A lone arginine stood beside a row of methionines on one helix of the target, a positive charge at the edge of a greasy surface. The target was an HTH AraC/XylS-type domain-containing protein from Gammaproteobacteria, and the binder was a 79-residue helical miniprotein.

Target sequence: MNQYDTILALLGWIESNLTKRLTIERVSDKSGYTKFHLQRMFKSVTGRSICAYIRGRQLSMAAMELRMTKRPIIDIAAAWHFDSQQSFTRAFKKQFGYTPARYRKSDDWELEGMEIPLYLVSVDVAACISK

Starting binder: MSIKDFLKIHNELKNEKNPQLAASVLLNALQLLQHKKMSKKDKKKILKKYKKLLKKILKNNPKLLKAYEKAFKEIEKEI

Predicted structure:
Amino acid sequence: MNQYDTILALLGWIESNLTKRLTIERVSDKSGYTKFHLQRMFKSVTGRSICAYIRGRQLSMAAMELRMTKRPIIDIAAAWHFDSQQSFTRAFKKQFGYTPARYRKSDDWELEGMEIPLYLVSVDVAACISK
Amino acid sequence: MSIKDFLKIHNELKNEKNPQLAASVLLNALQLLQHKKMSKKDKKKILKKYKKLLKKILKNNPKLLKAYEKAFKEIEKEI
């Protein structure tokens, strides 16, 4: 399996496991590559840090929960494995431009900042979009 | 989250100007759904409605529609 196919399969696995604590160790074990080689290969193929990508996807899922539920923000932060509500708020605001509380209360659902799953961008979908 | 919560997302996506972003939000909602304690019947009701909405959102983007339908099918296996 070539480098591209390996990363594509890993992206699919990441999507199926977003609710879990996805450390670089766990992702490395799944891929069969060392942490060092995996991080280089992932960035070479995707242009993204693997940890930043996973965090971006998890924050996108948290944004879904903010808009779709009344679940307390601290519980959403914990469900997506942030150490504190403060760290969650900082990361969320960096990605979406709003605090979690403001994002939840906004009349219009602002979708800017949503991370699109890369396996949809880096396969036939990416070719389709780039036209 | 209840069935009503999942149907609420439908209303918020009606006027989204970026079709792939709207389609990805539907996919994200289905990923949440597969992990929820909800009846299989209710999950399939939501999935059926989201499939219809996906076709509306991506009606002018057939290759994109095909890719998202494949992704929906994979989640359906888990529901």

All structures and effects on binding described here came from prediction, not from laboratory measurement.

At the start, the binder's second helix lay across target M61 and M64, with binder N28 and Q31 hydrogen-bonded to that arginine, R57. Its first helix met target M68 and W109, and its fourth reached target L120. Each round made swaps in the parent, the best design so far, and was judged against it.

After V25W/L64I, the predicted affinity for the target was lower. Binder V25 had nestled against target M64, W109 and L111. The tryptophan kept these and reached target R67, Y103 and M114, while binder position 64 moved from target V125 to I129. But the pose shifted, and the salt bridge from binder E12 to target R67 broke. The large ring may have nudged the helix aside.

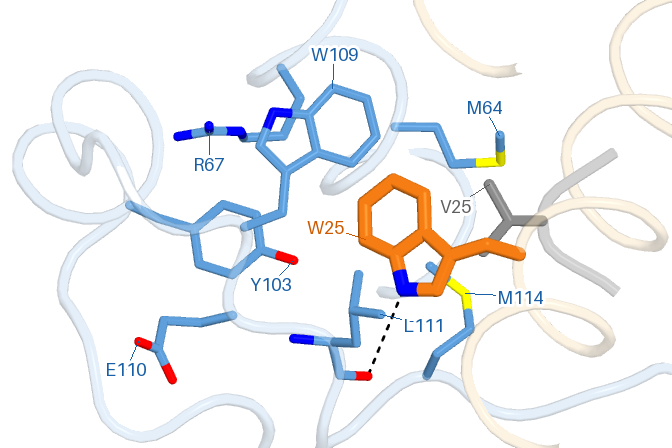
V25W beside target M64, W109 and L111, with the old side chain gray, the new one orange and target residues blue. Throughout, dashed lines are the polar contacts of just the one model drawn; only those that persist from model to model count as bonds in the text.

With D5Q/L13W, predicted binding suffered badly. Binder D5 and L13 had only grazed target M68 and L111, respectively, yet the variant could not be placed reliably. Such faint contacts did not explain so large a loss.

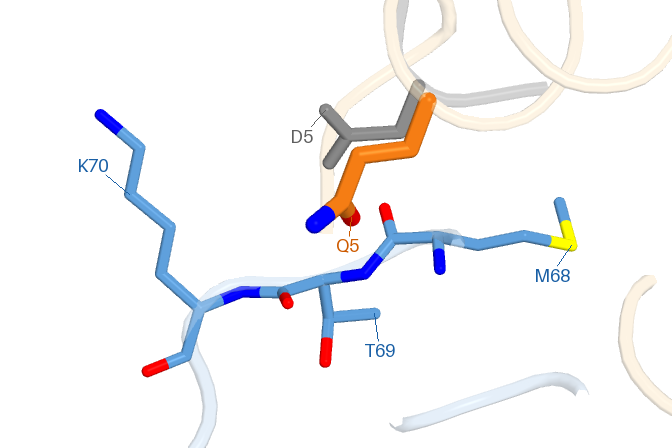
D5Q near target M68, T69 and K70, with the variant laid onto the parent's pose.

The binder was next altered by Q31M/H35Q, and its modelled grip tightened. Binder Q31 had hydrogen-bonded to target E15 and R57. Methionine gave up those bonds but lay against target E15, M61, P117 and L120, while Q35 eased away from target T19. A flexible nonpolar chain plausibly suited this largely oily patch, though the two swaps were never separated. This design became the parent.

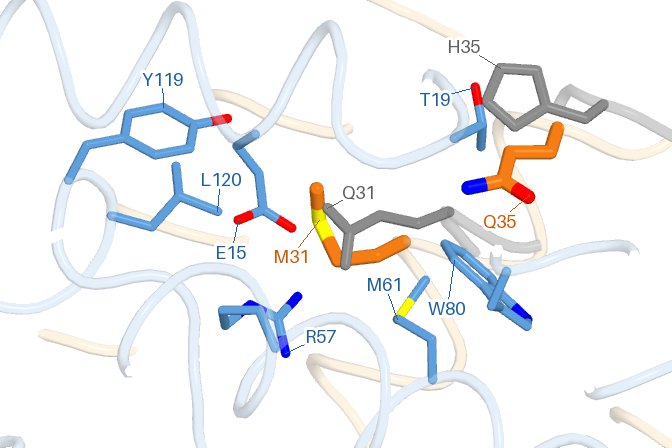
Q31M/H35Q among target E15, T19, M61 and L120.

After L27I/N28H, the predicted affinity was far lower, and no dependable pose emerged. Binder L27 had rested on target I116 and P117, and binder N28 had hydrogen-bonded to target R57 and the E115 backbone. A ring at 28 or an earlier branch at 27 might each have spoiled that fit.

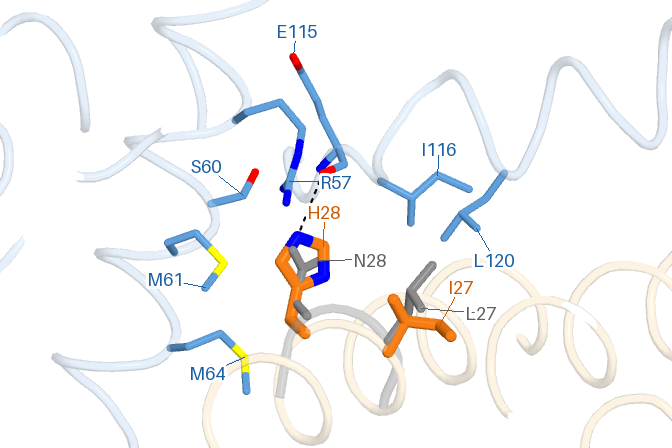
L27I/N28H near target R57, M64, E115 and I116.

As for A29I/Y68W, computed binding deteriorated sharply, leaving no trustworthy complex. Binder A29 had sat just off target M64, and binder Y68 had skimmed target I116, V125 and I129. Both swaps added bulk, so crowding was one possible cause.

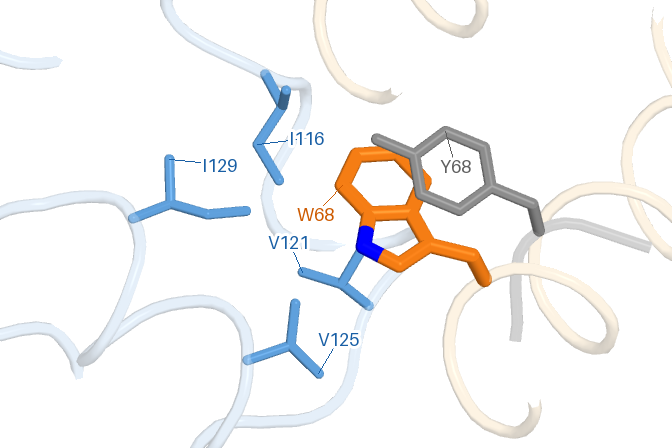
Y68W near target I116, V121, V125 and I129.

D5E/E74Y loosened the modelled grip. Binder E5 leaned more firmly on target M68 than the aspartate had, and binder Y74 added target Y119 to the existing L120 contact. Elsewhere, binder E16 and V25 came off target L111, so gains at the edges may have come at the center's expense.

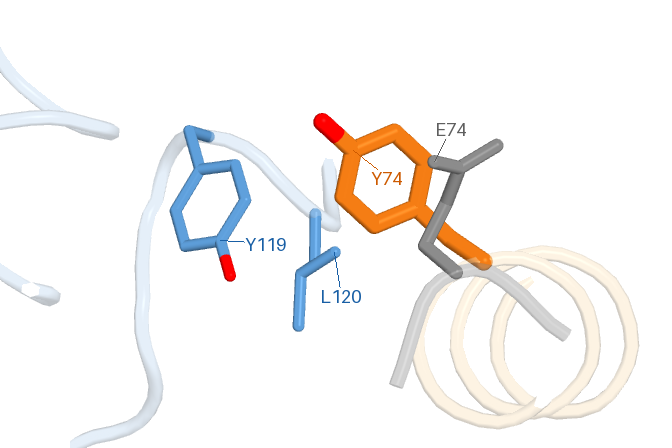
E74Y beside target Y119 and L120.

After L13M/E16I, the expected affinity was higher. Binder L13 had brushed target L111, and E16 had rested against it. Both replacements settled on target W109, to which binder E12 now hydrogen-bonded in place of its salt bridge with target R67. Nonpolar chains around a tryptophan ring likely offered better packing than a glutamate beside a leucine. Both swaps were carried forward.

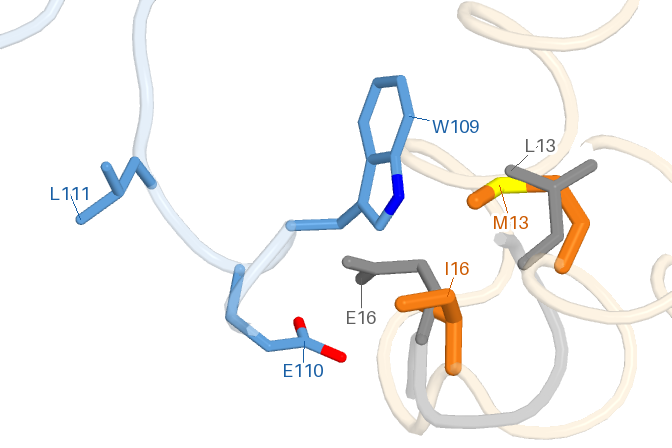
L13M/E16I beside target W109, E110 and L111.

On I16T/N28M, predicted binding fell steeply, with no reliable pose. Threonine put a hydroxyl where binder I16 had covered target W109, and methionine could not reproduce the hydrogen bonds from binder N28 to target R57 and E115. Either change could have been costly.

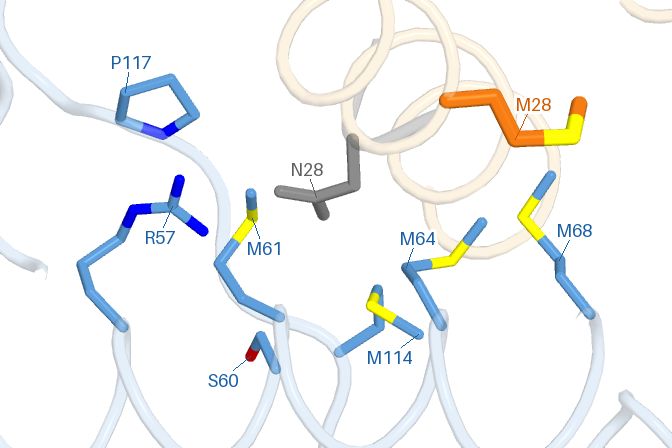
N28M near target R57, M61 and M64, with the variant laid onto the parent's pose.

With N28Q/L32F, the modelled grip was greatly loosened, and the binder's placement became uncertain. Glutamine kept the amide of binder N28 but held it one carbon farther out, while phenylalanine enlarged a leucine seated on target M61 and M64. The tolerance here may have been for shape as much as for chemistry.

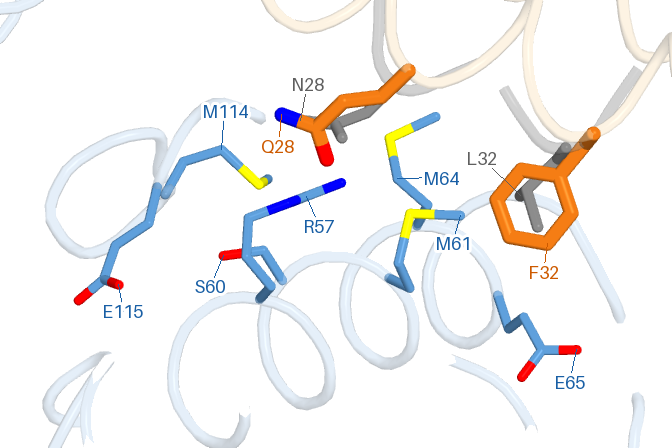
N28Q/L32F near target R57, M61, M64 and E65.

After I9T/E74D, the computed affinity was lower. Binder I9 had spanned target M68 and W109, whereas threonine held only M68, and binder M13 also left W109. The shorter D74 no longer reached target L120. Lost nonpolar contact at both ends was a reasonable explanation.

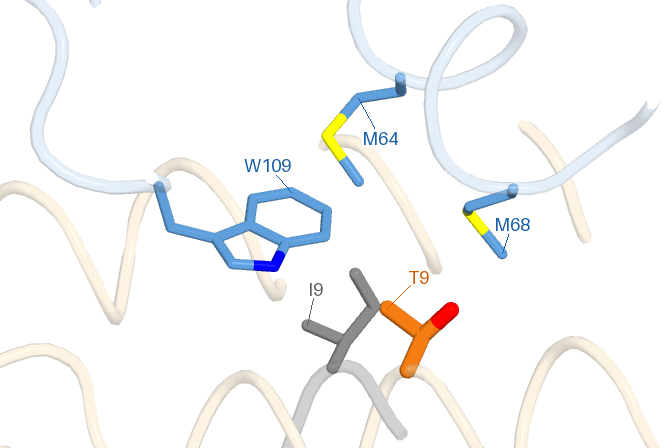
I9T near target M64, M68 and W109.

On the matter of N28T/L32Y, predicted binding suffered heavily, and no convincing pose was found. Threonine was probably ill-shaped to link target R57 and E115 as binder N28 had. Binder position 32 again put an aromatic ring toward target M61 and M64, so the blame could not be divided.

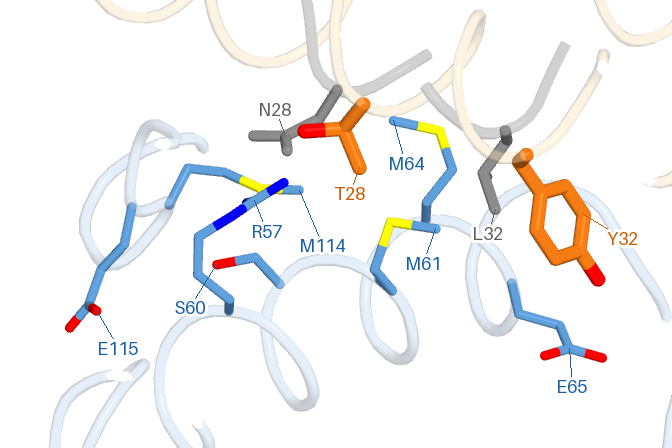
N28T/L32Y near target R57, M61, M64 and E115.

The binder was then altered by F6L/Q20N, which weakened its modelled hold. Binder L6 still met target M68, and N20 stayed at the fringe of target C128 and I129. Binder K36 even gained a salt bridge to target E65. The contacts offered no clear reason for the decline.

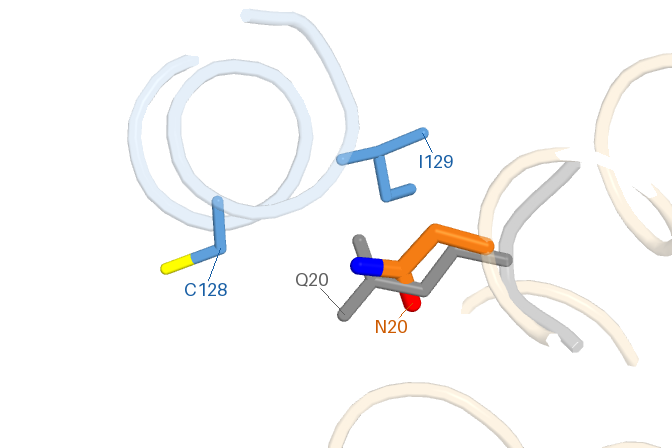
Q20N near target C128 and I129.

After L27N/A67R, the predicted affinity was much lower, without a credible pose. Asparagine brought a polar group to target I116 and P117, where binder L27 had fitted. Arginine brought length and charge to where binder A67 had skirted target L120, V121 and V125. Both seemed poor matches for nonpolar surroundings.

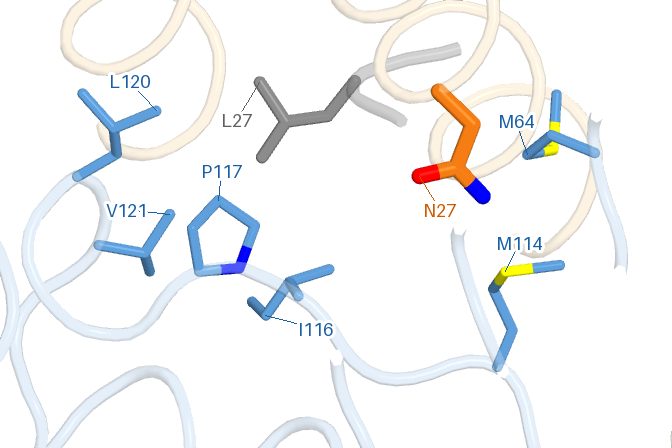
L27N near target I116, P117 and L120, with the variant laid onto the parent's pose.

With I9V/N28D, computed binding improved. Binder V9 kept target M68 and W109. Binder D28 turned the hydrogen bond with target R57 into a salt bridge and lay on M61 and M64, giving up M114 and the E115 backbone. The pose shifted, bringing binder I16 from target W109 to L111, and binder Q20 and L21 onto target I116. Aspartate has nearly the shape of asparagine plus a charge complementary to arginine, which made it the likelier contributor, though it was not tested alone. This became the parent.

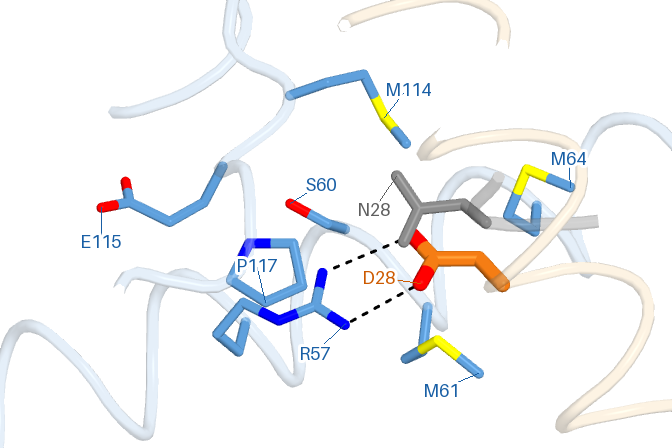
N28D beside target R57, M61 and M64.

F6R/Y68L loosened the predicted grip severely, and the binder adopted a different pose. Binder F6 had covered target M68, but arginine found no lasting partner, and binder position 68 moved from target L120 to I129. The two aromatic rings may have helped fix the binder's orientation.

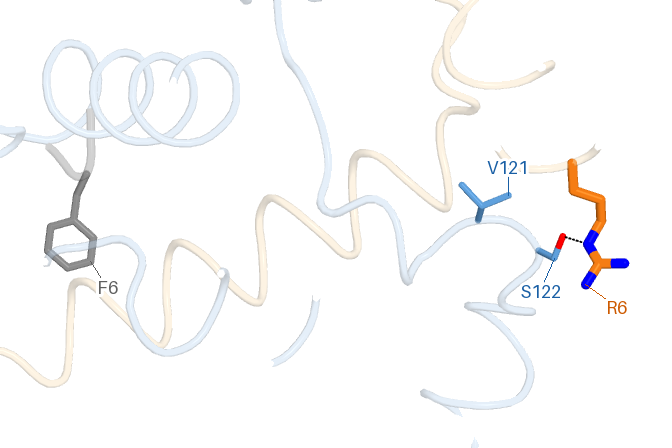
F6R near target V121 and S122, with the old binder laid onto the new pose.

After S2T/Q34K, the expected affinity was about the same. Neither binder position had a steady partner on the target before or after, which fitted the outcome. The parent was kept.

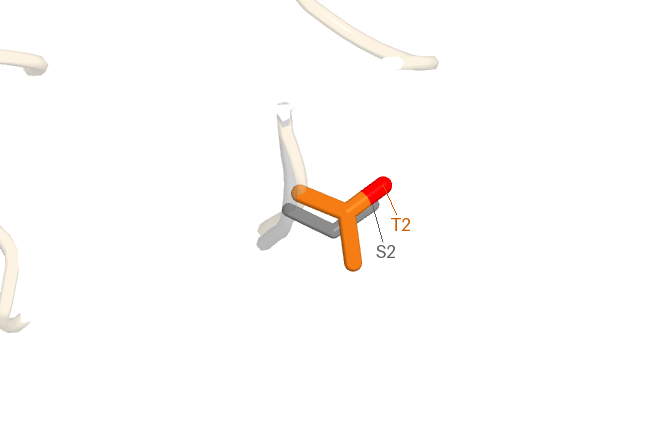
S2T, with no target residue close enough to be drawn.

As for K36L/Y68G, modelled binding suffered. Binder position 36 stayed clear of the target, while glycine left only a trace of the contact between binder Y68 and target L120. Losing the ring, or placing flexible glycine in a helix, could have been responsible.

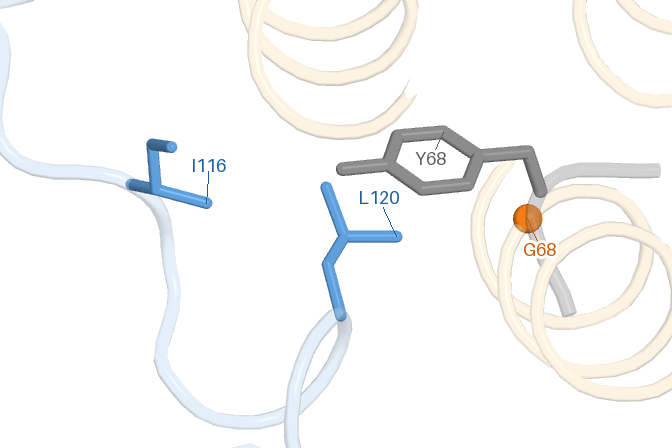
Y68G near target I116 and L120.

The binder was altered by E12R/Y68W, and its predicted hold slackened. Binder R12 kept target W109 and added a salt bridge to D107. Binder W68 kept target L120, bonded to its backbone and reached I116. However, binder Q20 lost target I116, and D28 lost target M64, suggesting that new outer contacts again disturbed the central fit.

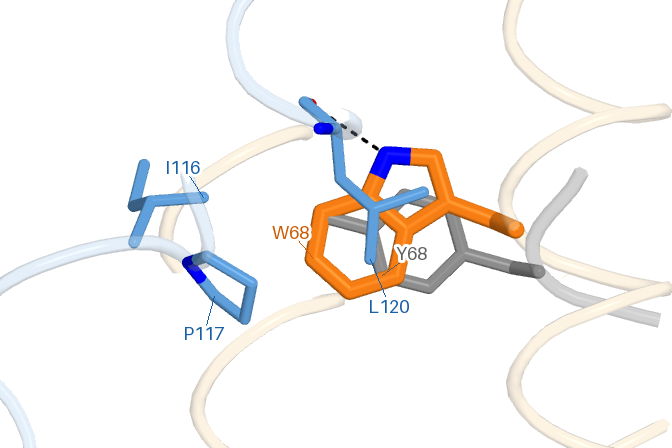
Y68W beside target I116, P117 and L120.

After A29M/K63R, the computed affinity was lower. Binder M29 extended onto target M64 and M68, where alanine had scarcely reached M64, and binder position 63 traded a faint touch on target D124 for packing on V123. Binder D28 again lost target M64. As with isoleucine earlier, a larger residue at 29 may have crowded the helix.

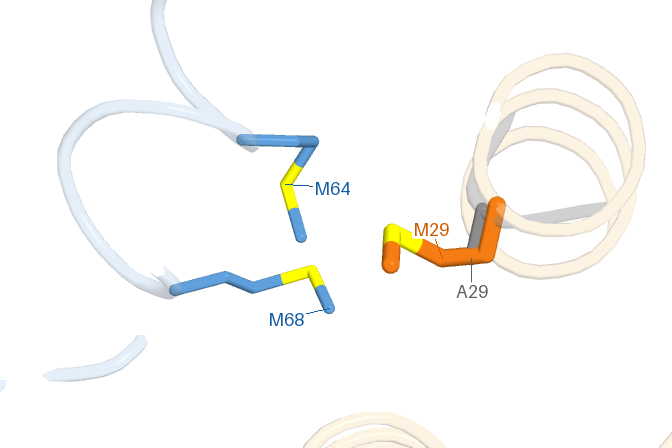
A29M beside target M64 and M68.

The best design overall therefore carried I9V/L13M/E16I/N28D/Q31M/H35Q. It was predicted to bind far better than the starting binder, with a confidently modelled interface.

Final binder: MSIKDFLKVHNEMKNIKNPQLAASVLLDALMLLQQKKMSKKDKKKILKKYKKLLKKILKNNPKLLKAYEKAFKEIEKEI

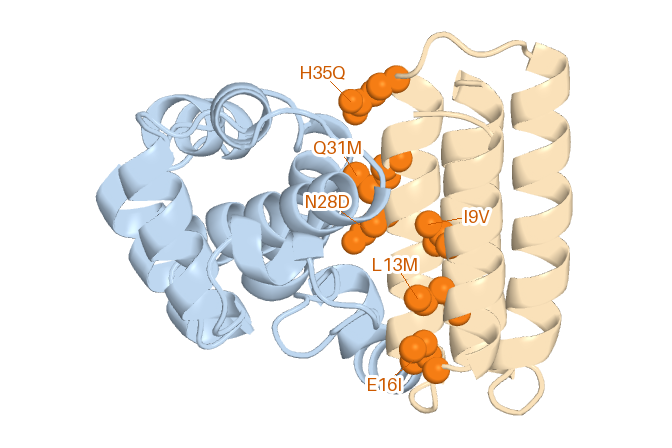
The final complex, with the target pale blue, the binder pale orange and the side chains that differ from the start as orange spheres.

The predictions favored a short acidic side chain at binder position 28, facing target R57, surrounded by moderately sized nonpolar residues. On the binder's second helix, that meant M31 and L32 on target M61, V25 on target M64 and L111, a retained leucine at 27 and a small alanine at 29. Toward the binder's N-terminus, they favored F6 on target M68, and V9, M13 and I16 along target W109 and L111. On its fourth helix, they favored Y68 against target L120.

They disfavored designs with extra bulk at binder positions 25, 29 or 32, larger or branched residues at 28, threonine at 9 or 16, or replacements for F6, L27 or Y68. Because the swaps came in pairs, these preferences remained inferences. Across the rounds, added contacts at the rim were not predicted to help when they came with lost packing at the center.